The starting design was a 69-residue minibinder set against a PIN domain-containing protein from Betaproteobacteria. Its second helix made nearly all the contacts, with a little help from the first. None of these binders was made or tested, so all structures and binding effects are predictions.

Target sequence: MKPVVLDTNILLDIFVFNDERAGNLKQAIVSGSIPAIASQKTVLELADVISRPLFKLNEATQAAILAQWQSIARQHDDSCLAPAPWRCHDPDDQIFLDLAYQFRPTILISKDNAVLDLATQAAKENILITSNYNAFKL

Starting design: GRPTLREYARLIREAAGEFLRYEELTNQARAAGAPQSEVDYNFDRYRAYATKYFRFSKAYDEQLWRESQ

Structure prediction before any mutation:
């Protein structure tokens, strides 16, 4: 099974917005049917996002979301992570590309156009960049 | 260069406003029994503005840190 790397916007769809279109993806990562990859930086980004006032999540809910994601994901040390050969024009998203590159063949799921714009280049390196929640079934 | 703190504050406020607007449009479309494609369109924009809100808020914090040094 190819591991998945999930952009923070996809984690929000799964754990904050509970988007039913991501339901099969959620079930697959929770059951362990597919590996999910995270790093310290991506977990910290999720923690920062869900703490922002706009989302109106109390501390207990924030802790529960983080605990669930950390129990699912394989967390890797990002201090030794080699950079991917492409630069995302949004530098905050580069960590997802670097993780996907390190653990090839991988699926990087994102709704961010800065990431999606690299799909053709990444495909040459056995990385599927897509907005399709169900790409892991292919 | 980089946007000022005032410029980031404006971008944050605009993103938050659009987030709340598309939340309401999503809720209204669901209540009216609108086609799923319309509900999904509004919900997808709602999520996009959540992402913008976070990115501008993070950029504001970083600019504030730089100016405090």
């Amino acid at each position: 099974m190819k591991p998945v790397v999930l952009d923070t916007n996809i984690l929000l769809d799964i754990f904050v917005f509970n988007d039913e279109r991501a339901g099969n993806l959620k079930q697959a990562i929770v059951s362990g049917s597919i590996p999910a990859i995270a790093s310290q930086k991506t977990v910290l980004e999720l923690a920062d996002v869900i703490s922002r006032p706009l989302f109106k999540l109390n501390e207990a809910t924030q802790a529960a979301i983080l605990a669930q994601w950390q129990s699912i994901a394989r967390q890797h040390d990002d201090s030794c992570l080699a950079p991917a050969p492409w630069r995302c024009h949004d530098p905050d998203d580069q960590i997802f590309l670097d993780l996907a590159y390190q653990f090839r063949p991988t699926i990087l799921i994102s709704k961010d156009n800065a990431v999606l714009d690299l799909a053709t280049q990444a495909a040459k390196e056995n990385i599927l960049i897509t907005s399709n929640y169900n790409a892991f079934k292919l | 260069g980089r946007p000022t703190l005032r410029e980031y504050a404006r971008l944050i406020r605009e993103a938050a406003g659009e987030f709340l607007r598309y939340e309401e449009l999503t809720n209204q479309a669901r209540a009216a029994g609108a086609p799923q494609s319309e509900v999904d369109y509004n919900f997808d924009r709602y999520r996009a503005y959540a992402t913008k809100y976070f990115r501008f808020s993070k950029a504001y914090d970083e600019q504030l840190w730089r100016e405090s040094q």

The binder's Phe43, Tyr46 and Arg47 gathered around target Phe17, while its Phe19, Ala50 and Tyr53 covered target Leu54 and Phe55. Binder Phe54 lay against target Glu45, Asp48 and Val49. Salt bridges flanked these contacts, including those from binder Asp40 and Asp44 to target Arg21, and from binder Asp61 to target Arg52.

## Candidate 1: Ala16Arg and Tyr53Gln

Together, Ala16Arg and Tyr53Gln made predicted binding much weaker. Binder Ala16 had grazed target Leu54, and Tyr53 had rested on target Arg52 and Leu54. The candidate could not be placed reliably. Losing the ring or putting a long, charged side chain beside a leucine could each be responsible.

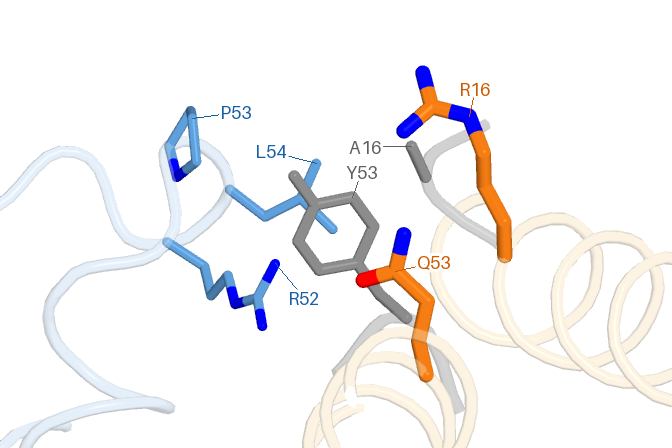
Tyr53Gln and Ala16Arg near target Arg52, Pro53 and Leu54, with old side chains in gray, new ones in orange and target residues in blue. Here and below, any dashes link polar atoms that lie close in one sampled model; the text counts only contacts that most of the models share.

## Candidate 2: Arg47Gln

The predicted effect of Arg47Gln was strongly negative. Besides touching target Phe17, the arginine had formed salt bridges with target Asp13 and Asp19 and a hydrogen bond to Tyr133. With the shorter, neutral glutamine, no dependable binding position emerged, suggesting that arginine anchored this design.

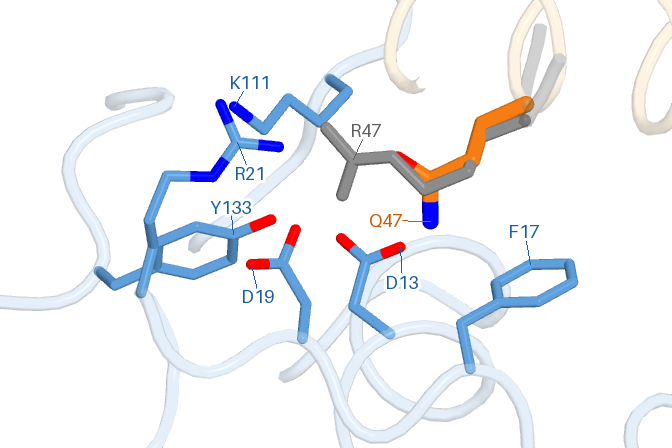
Arg47Gln overlaid on the earlier pose, near target Asp13, Phe17, Asp19 and Tyr133.

## Candidate 3: Tyr46Val and Ser57Leu

Pairing Tyr46Val with Ser57Leu sharply weakened predicted binding. Binder Tyr46 had leaned on target Phe17, and binder Ser57 on target Arg52. The new arrangement was uncertain, but valine may have been too short, or leucine too bulky.

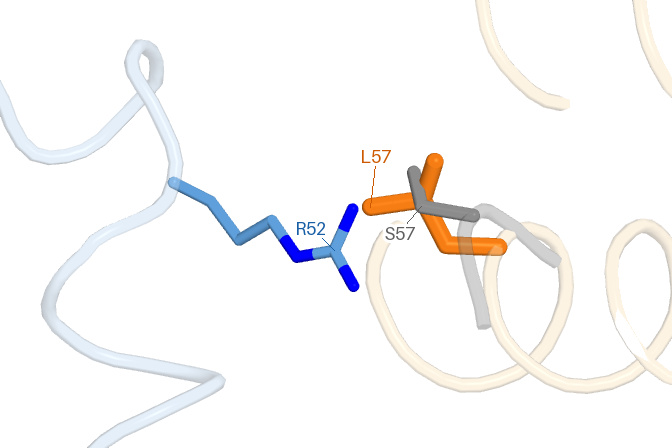
Ser57Leu beside target Arg52.

## Candidate 4: Tyr46His and Arg55Lys

With Tyr46His and Arg55Lys, predicted binding was much stronger, and both were carried forward. Histidine kept a ring against target Phe17, and lysine kept the salt bridges to the target's acidic Asp90, Asp93 and Asp112. Binder Phe19 and Ala50 also gained contact with target Phe17. The smaller ring may have let them settle closer, though neither substitution was tried alone.

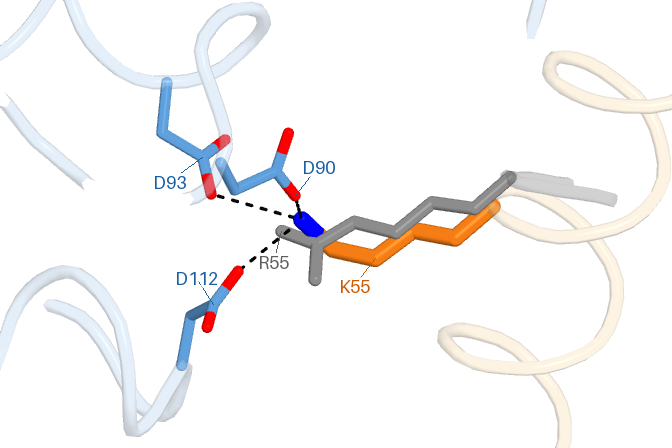
Arg55Lys among target Asp90, Asp93 and Asp112.

## Candidate 5: Phe43Ala

Phe43Ala had a positive predicted effect and joined the best design so far. The ring had covered target Phe17 and Asp19, whereas alanine only brushed target Arg21. Binder Phe54 gained contact with target Thr8 and Leu12, and binder Asp44 no longer sat near the like charge of target Asp19. The helix may have shifted favorably, although its Arg47 lost touch with target Asp13.

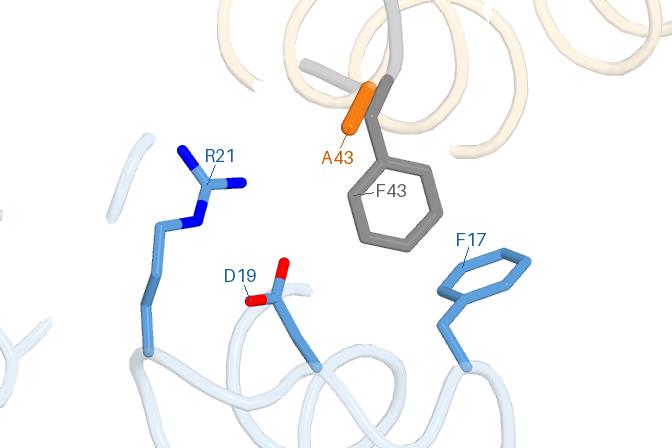
Phe43Ala near target Phe17, Asp19 and Arg21.

## Candidate 6: Asp40Leu and Phe56Ala

Asp40Leu with Phe56Ala left predicted binding about the same, and neither was kept. Leucine lay against target Arg21 as aspartate had, and binder position 56 made no lasting contact before or after. Both positions appeared tolerant.

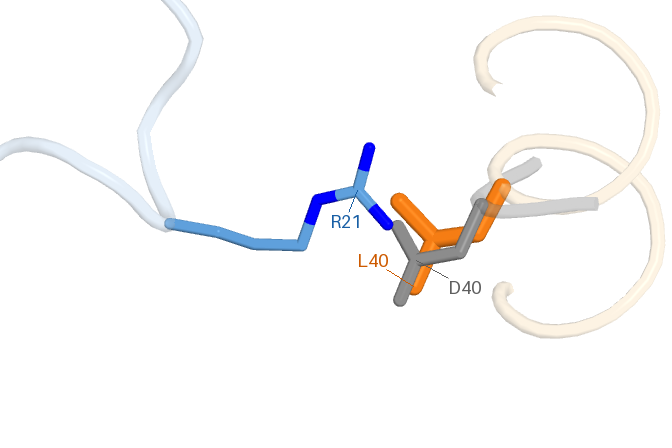
Asp40Leu beside target Arg21.

## Candidate 7: Ala16Tyr and Asp44Trp

Combining Ala16Tyr and Asp44Trp gave far weaker predicted binding. The tyrosine settled onto target Leu54, but tryptophan gave up the salt bridge to target Arg21 and found no steady partner. Binder Tyr53 also came away from target Arg52. The lost charge pair is a plausible cause, though it was not isolated.

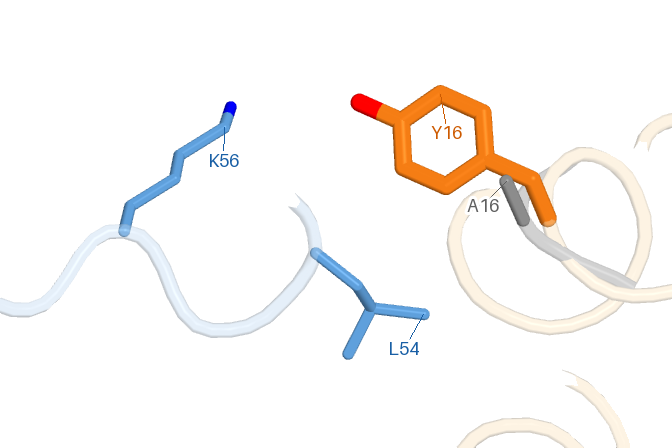
Ala16Tyr near target Leu54 and Lys56.

## Candidate 8: Ala16Val and Phe19Trp

Ala16Val and Phe19Trp, both in the first helix, had a large negative predicted effect. Binder Phe19 had fitted against target Phe17, Leu54 and Phe55, with binder Ala16 at the patch's edge. No trustworthy complex formed, perhaps because the larger side chains crowded this hydrophobic surface.

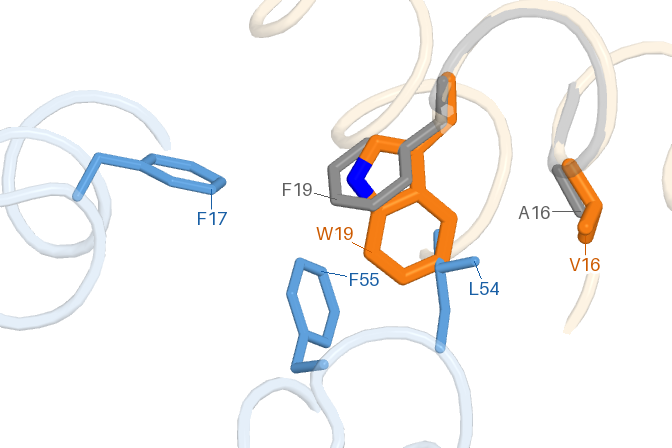
Phe19Trp and Ala16Val overlaid on the earlier pose, near target Phe17, Leu54 and Phe55.

## Candidate 9: Arg47Met and Ser57Gln

Predicted binding became much weaker with Arg47Met and Ser57Gln. Methionine is long and flexible but cannot reproduce arginine's salt bridge to target Asp19, and glutamine needs more room than serine did beside target Arg52. Either could have mattered, but the binder's placement was too uncertain to say.

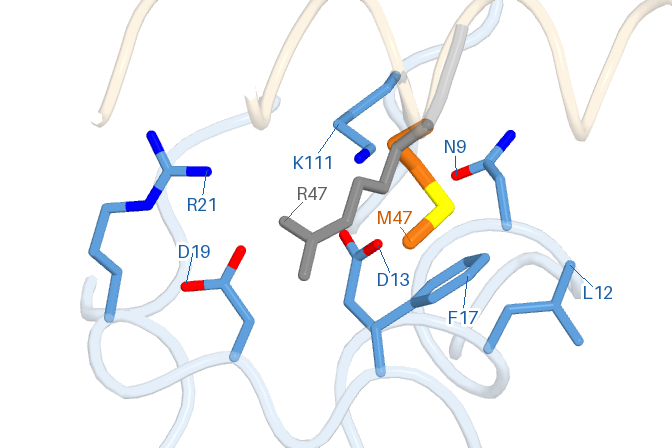
Arg47Met overlaid on the earlier pose, near target Asp13, Phe17 and Asp19.

## Candidate 10: Phe19Ala and Arg47Lys

The predicted effect of Phe19Ala plus Arg47Lys was negative. Lysine preserved the contact with target Phe17 and the salt bridge to target Asp19. Alanine still reached target Leu54, but no longer Phe17 or Phe55, and binder Ala50 also left target Phe17. Thinner hydrophobic packing may have outweighed gains such as a salt bridge from binder Glu23 to target Lys56.

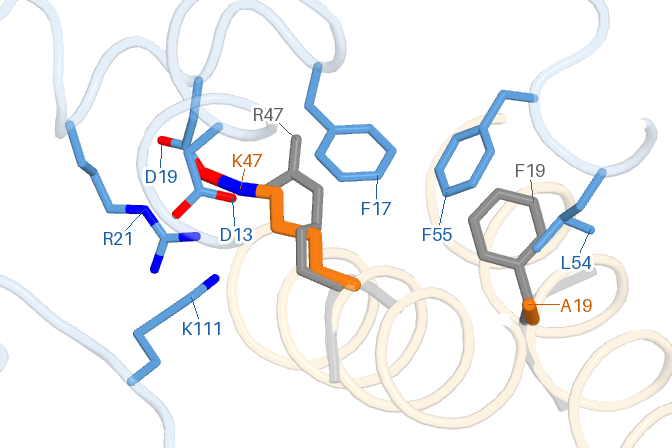
Arg47Lys and Phe19Ala near target Phe17, Asp19, Leu54 and Phe55.

## Candidate 11: Asp40Thr and Arg47Val

Asp40Thr alongside Arg47Val weakened predicted binding greatly. The candidate found no convincing position on the target. Binder position 40, next to target Arg21, had already accepted leucine, so suspicion fell on valine, which is short and has no charge to offer target Asp19.

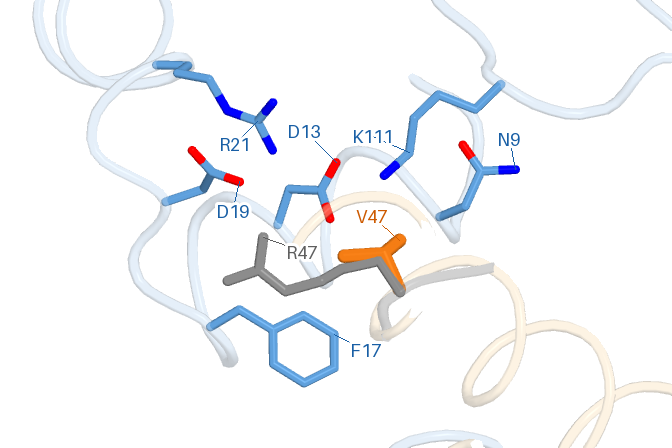
Arg47Val overlaid on the earlier pose, near target Phe17, Asp19 and Arg21.

## Candidate 12: Phe19Ser and Phe54Gln

For Phe19Ser with Phe54Gln, the predicted effect was strongly negative. Binder Phe19 had covered the patch around target Leu54, and binder Phe54 had met target Thr8, Leu12 and Val49. Polar replacements probably suited these largely nonpolar surfaces poorly, although their contacts could not be established.

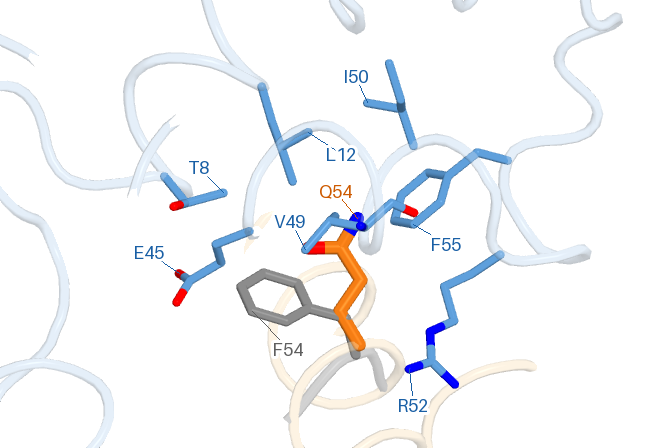
Phe54Gln overlaid on the earlier pose, near target Thr8, Leu12 and Val49.

## Candidate 13: Arg47Gln

Arg47Gln, now in the design carrying Ala43, His46 and Lys55, again made predicted binding far weaker. The binding position was once more unresolved. The interface apparently still depended on arginine's salt bridge to target Asp19.

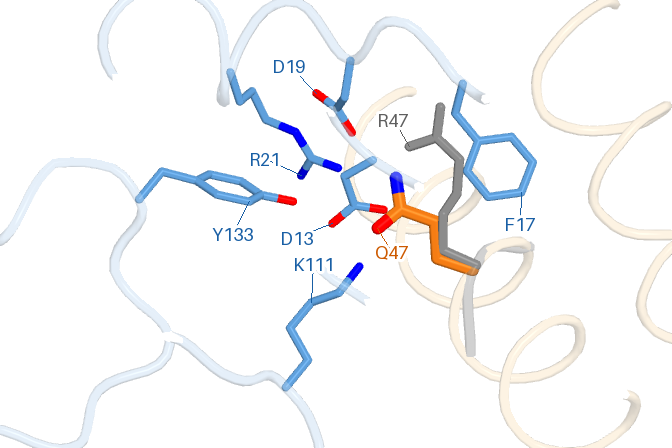
Arg47Gln overlaid on the earlier pose, near target Phe17, Asp19 and Lys111.

## Candidate 14: Arg47Ser and Asp61Tyr

Arg47Ser and Asp61Tyr produced much weaker predicted binding. They removed the charges that had paired with target Asp19 and Arg52, respectively. Losing salt bridges at separate points along the helix may explain why the candidate had no reliable fit.

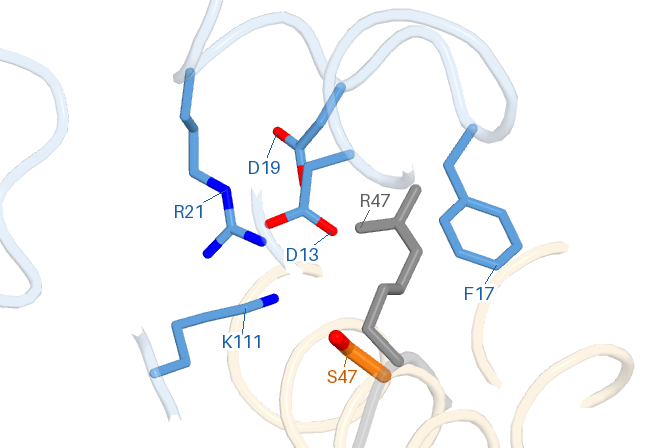
Arg47Ser overlaid on the earlier pose, near target Asp13, Phe17 and Asp19.

## Candidate 15: Arg47Gln and Thr51Trp

When Arg47Gln came with Thr51Trp, predicted binding was stronger, giving a new best design so far. Threonine had scarcely reached target Asn9, but tryptophan spread across target Thr8, Asn9 and Leu12 and hydrogen-bonded to Asp112. Glutamine stayed against target Phe17 and hydrogen-bonded to target Asp19 and Lys111. Binder Phe54 traded target Thr8 and Leu12 for Glu45 and Asp48.

Only the tryptophan separated this candidate from candidate 13, so it accounted for the reversal. Its broad ring probably supplied another anchor, making the arginine dispensable.

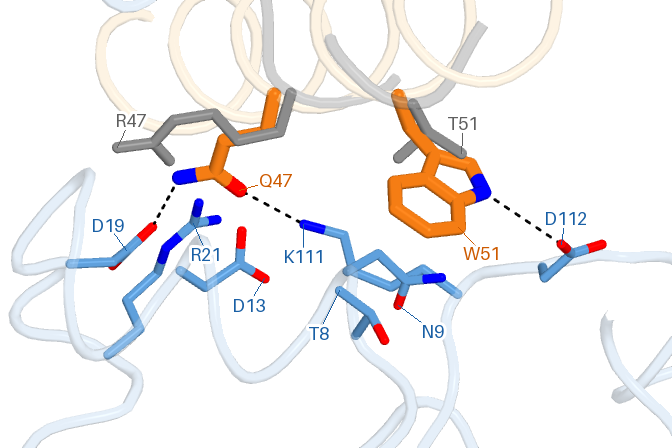
Arg47Gln and Thr51Trp near target Thr8, Asn9, Asp19, Lys111 and Asp112.

## Candidate 16: Phe19Ala and Ala43Phe

Phe19Ala with Ala43Phe had a roughly neutral predicted effect and was not carried forward. Alanine kept contact with target Leu54 but lost target Phe17, while the restored ring at binder position 43 met target Phe17 and Asp19. Binder Leu20 and Tyr53 added contacts around target Leu54, so gains and losses may have balanced.

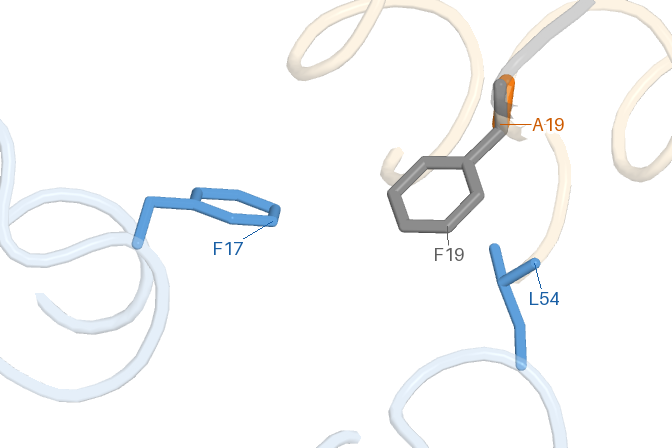
Phe19Ala near target Phe17 and Leu54.

## Candidate 17: Ala43Ile

After Ala43Ile, predicted binding was essentially unchanged, so alanine stayed. Isoleucine only skimmed target Arg21, as alanine had, along with Asp19, and binder Asp40 lost its salt bridge to that arginine. The extra bulk seemed to add little useful packing.

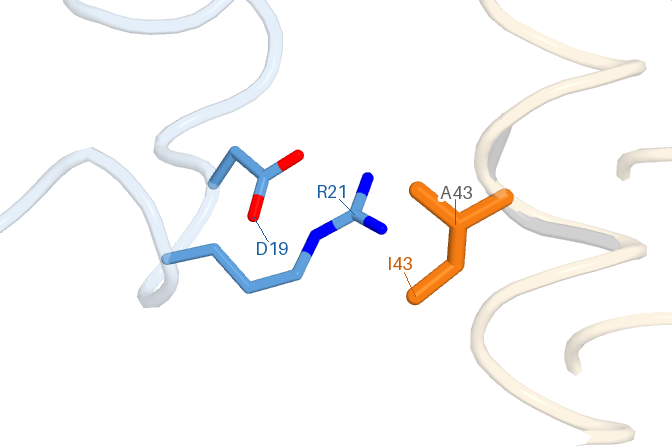
Ala43Ile near target Asp19 and Arg21.

## Candidate 18: Phe54His and Asp61Tyr

Phe54His and Asp61Tyr weakened predicted binding. Histidine retained contact with target Val49 but lost Glu45 and Asp48, and tyrosine replaced the salt bridge to target Arg52 with a glancing touch. Either loss could explain the result, even though binder Trp51 gained contact with target Val49.

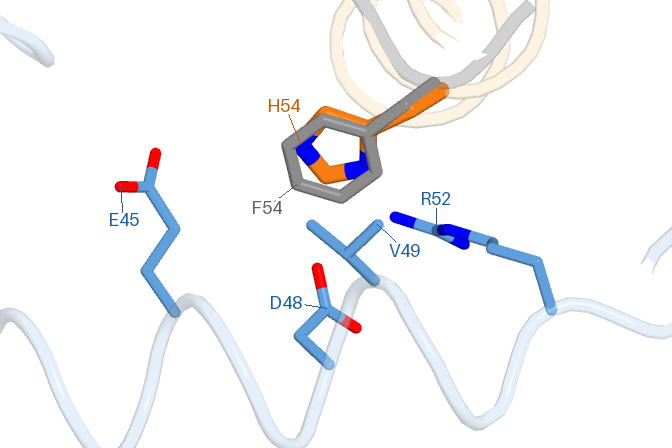
Phe54His near target Glu45, Asp48, Val49 and Arg52.

## The resulting design

Candidate 15 was the best overall, with far stronger predicted binding than the start and a confidently modelled interface. It carried Phe43Ala, Tyr46His, Arg47Gln, Thr51Trp and Arg55Lys, all in the second helix.

Final design: GRPTLREYARLIREAAGEFLRYEELTNQARAAGAPQSEVDYNADRHQAYAWKYFKFSKAYDEQLWRESQ

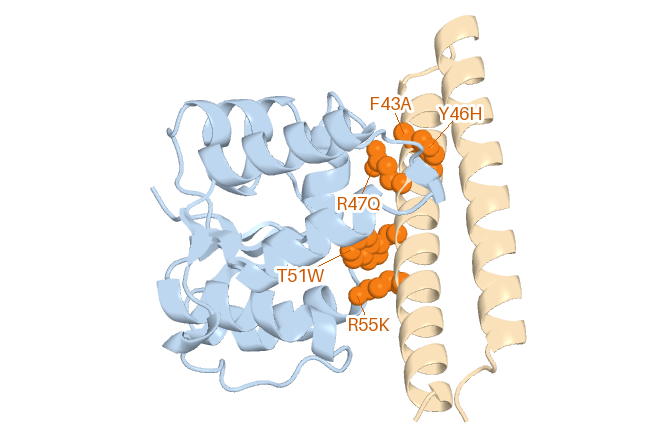
The whole final complex, with the target in pale blue, the binder in pale orange and side chains that differ from the start as orange spheres.

## What this target wants

The predictions favored a helix lined with rings: binder His46 against target Phe17, Trp51 over target Thr8, Asn9 and Leu12, Tyr53 against target Arg52 and Leu54, and Phe54 on target Val49. Complementary charges surrounded them, with binder Lys55 facing the target's aspartate cluster and binder Asp44 and Asp61 meeting target Arg21 and Arg52. His46 and Lys55 were favored as a pair.

Binder position 47 did best with a polar partner for target Asp19: arginine, or glutamine when Trp51 was present. Alanine sufficed at binder position 43, and phenylalanine suited position 19, though alanine there was tolerated in a design with Phe43 restored.

The predictions argued against a neutral residue at binder position 47 without Trp51. On the less certain evidence of paired substitutions, they also disfavored enlarging binder Ala16 or Phe19, putting valine at 46, making 53 or 54 smaller and more polar, and removing the negative charges at 44 and 61.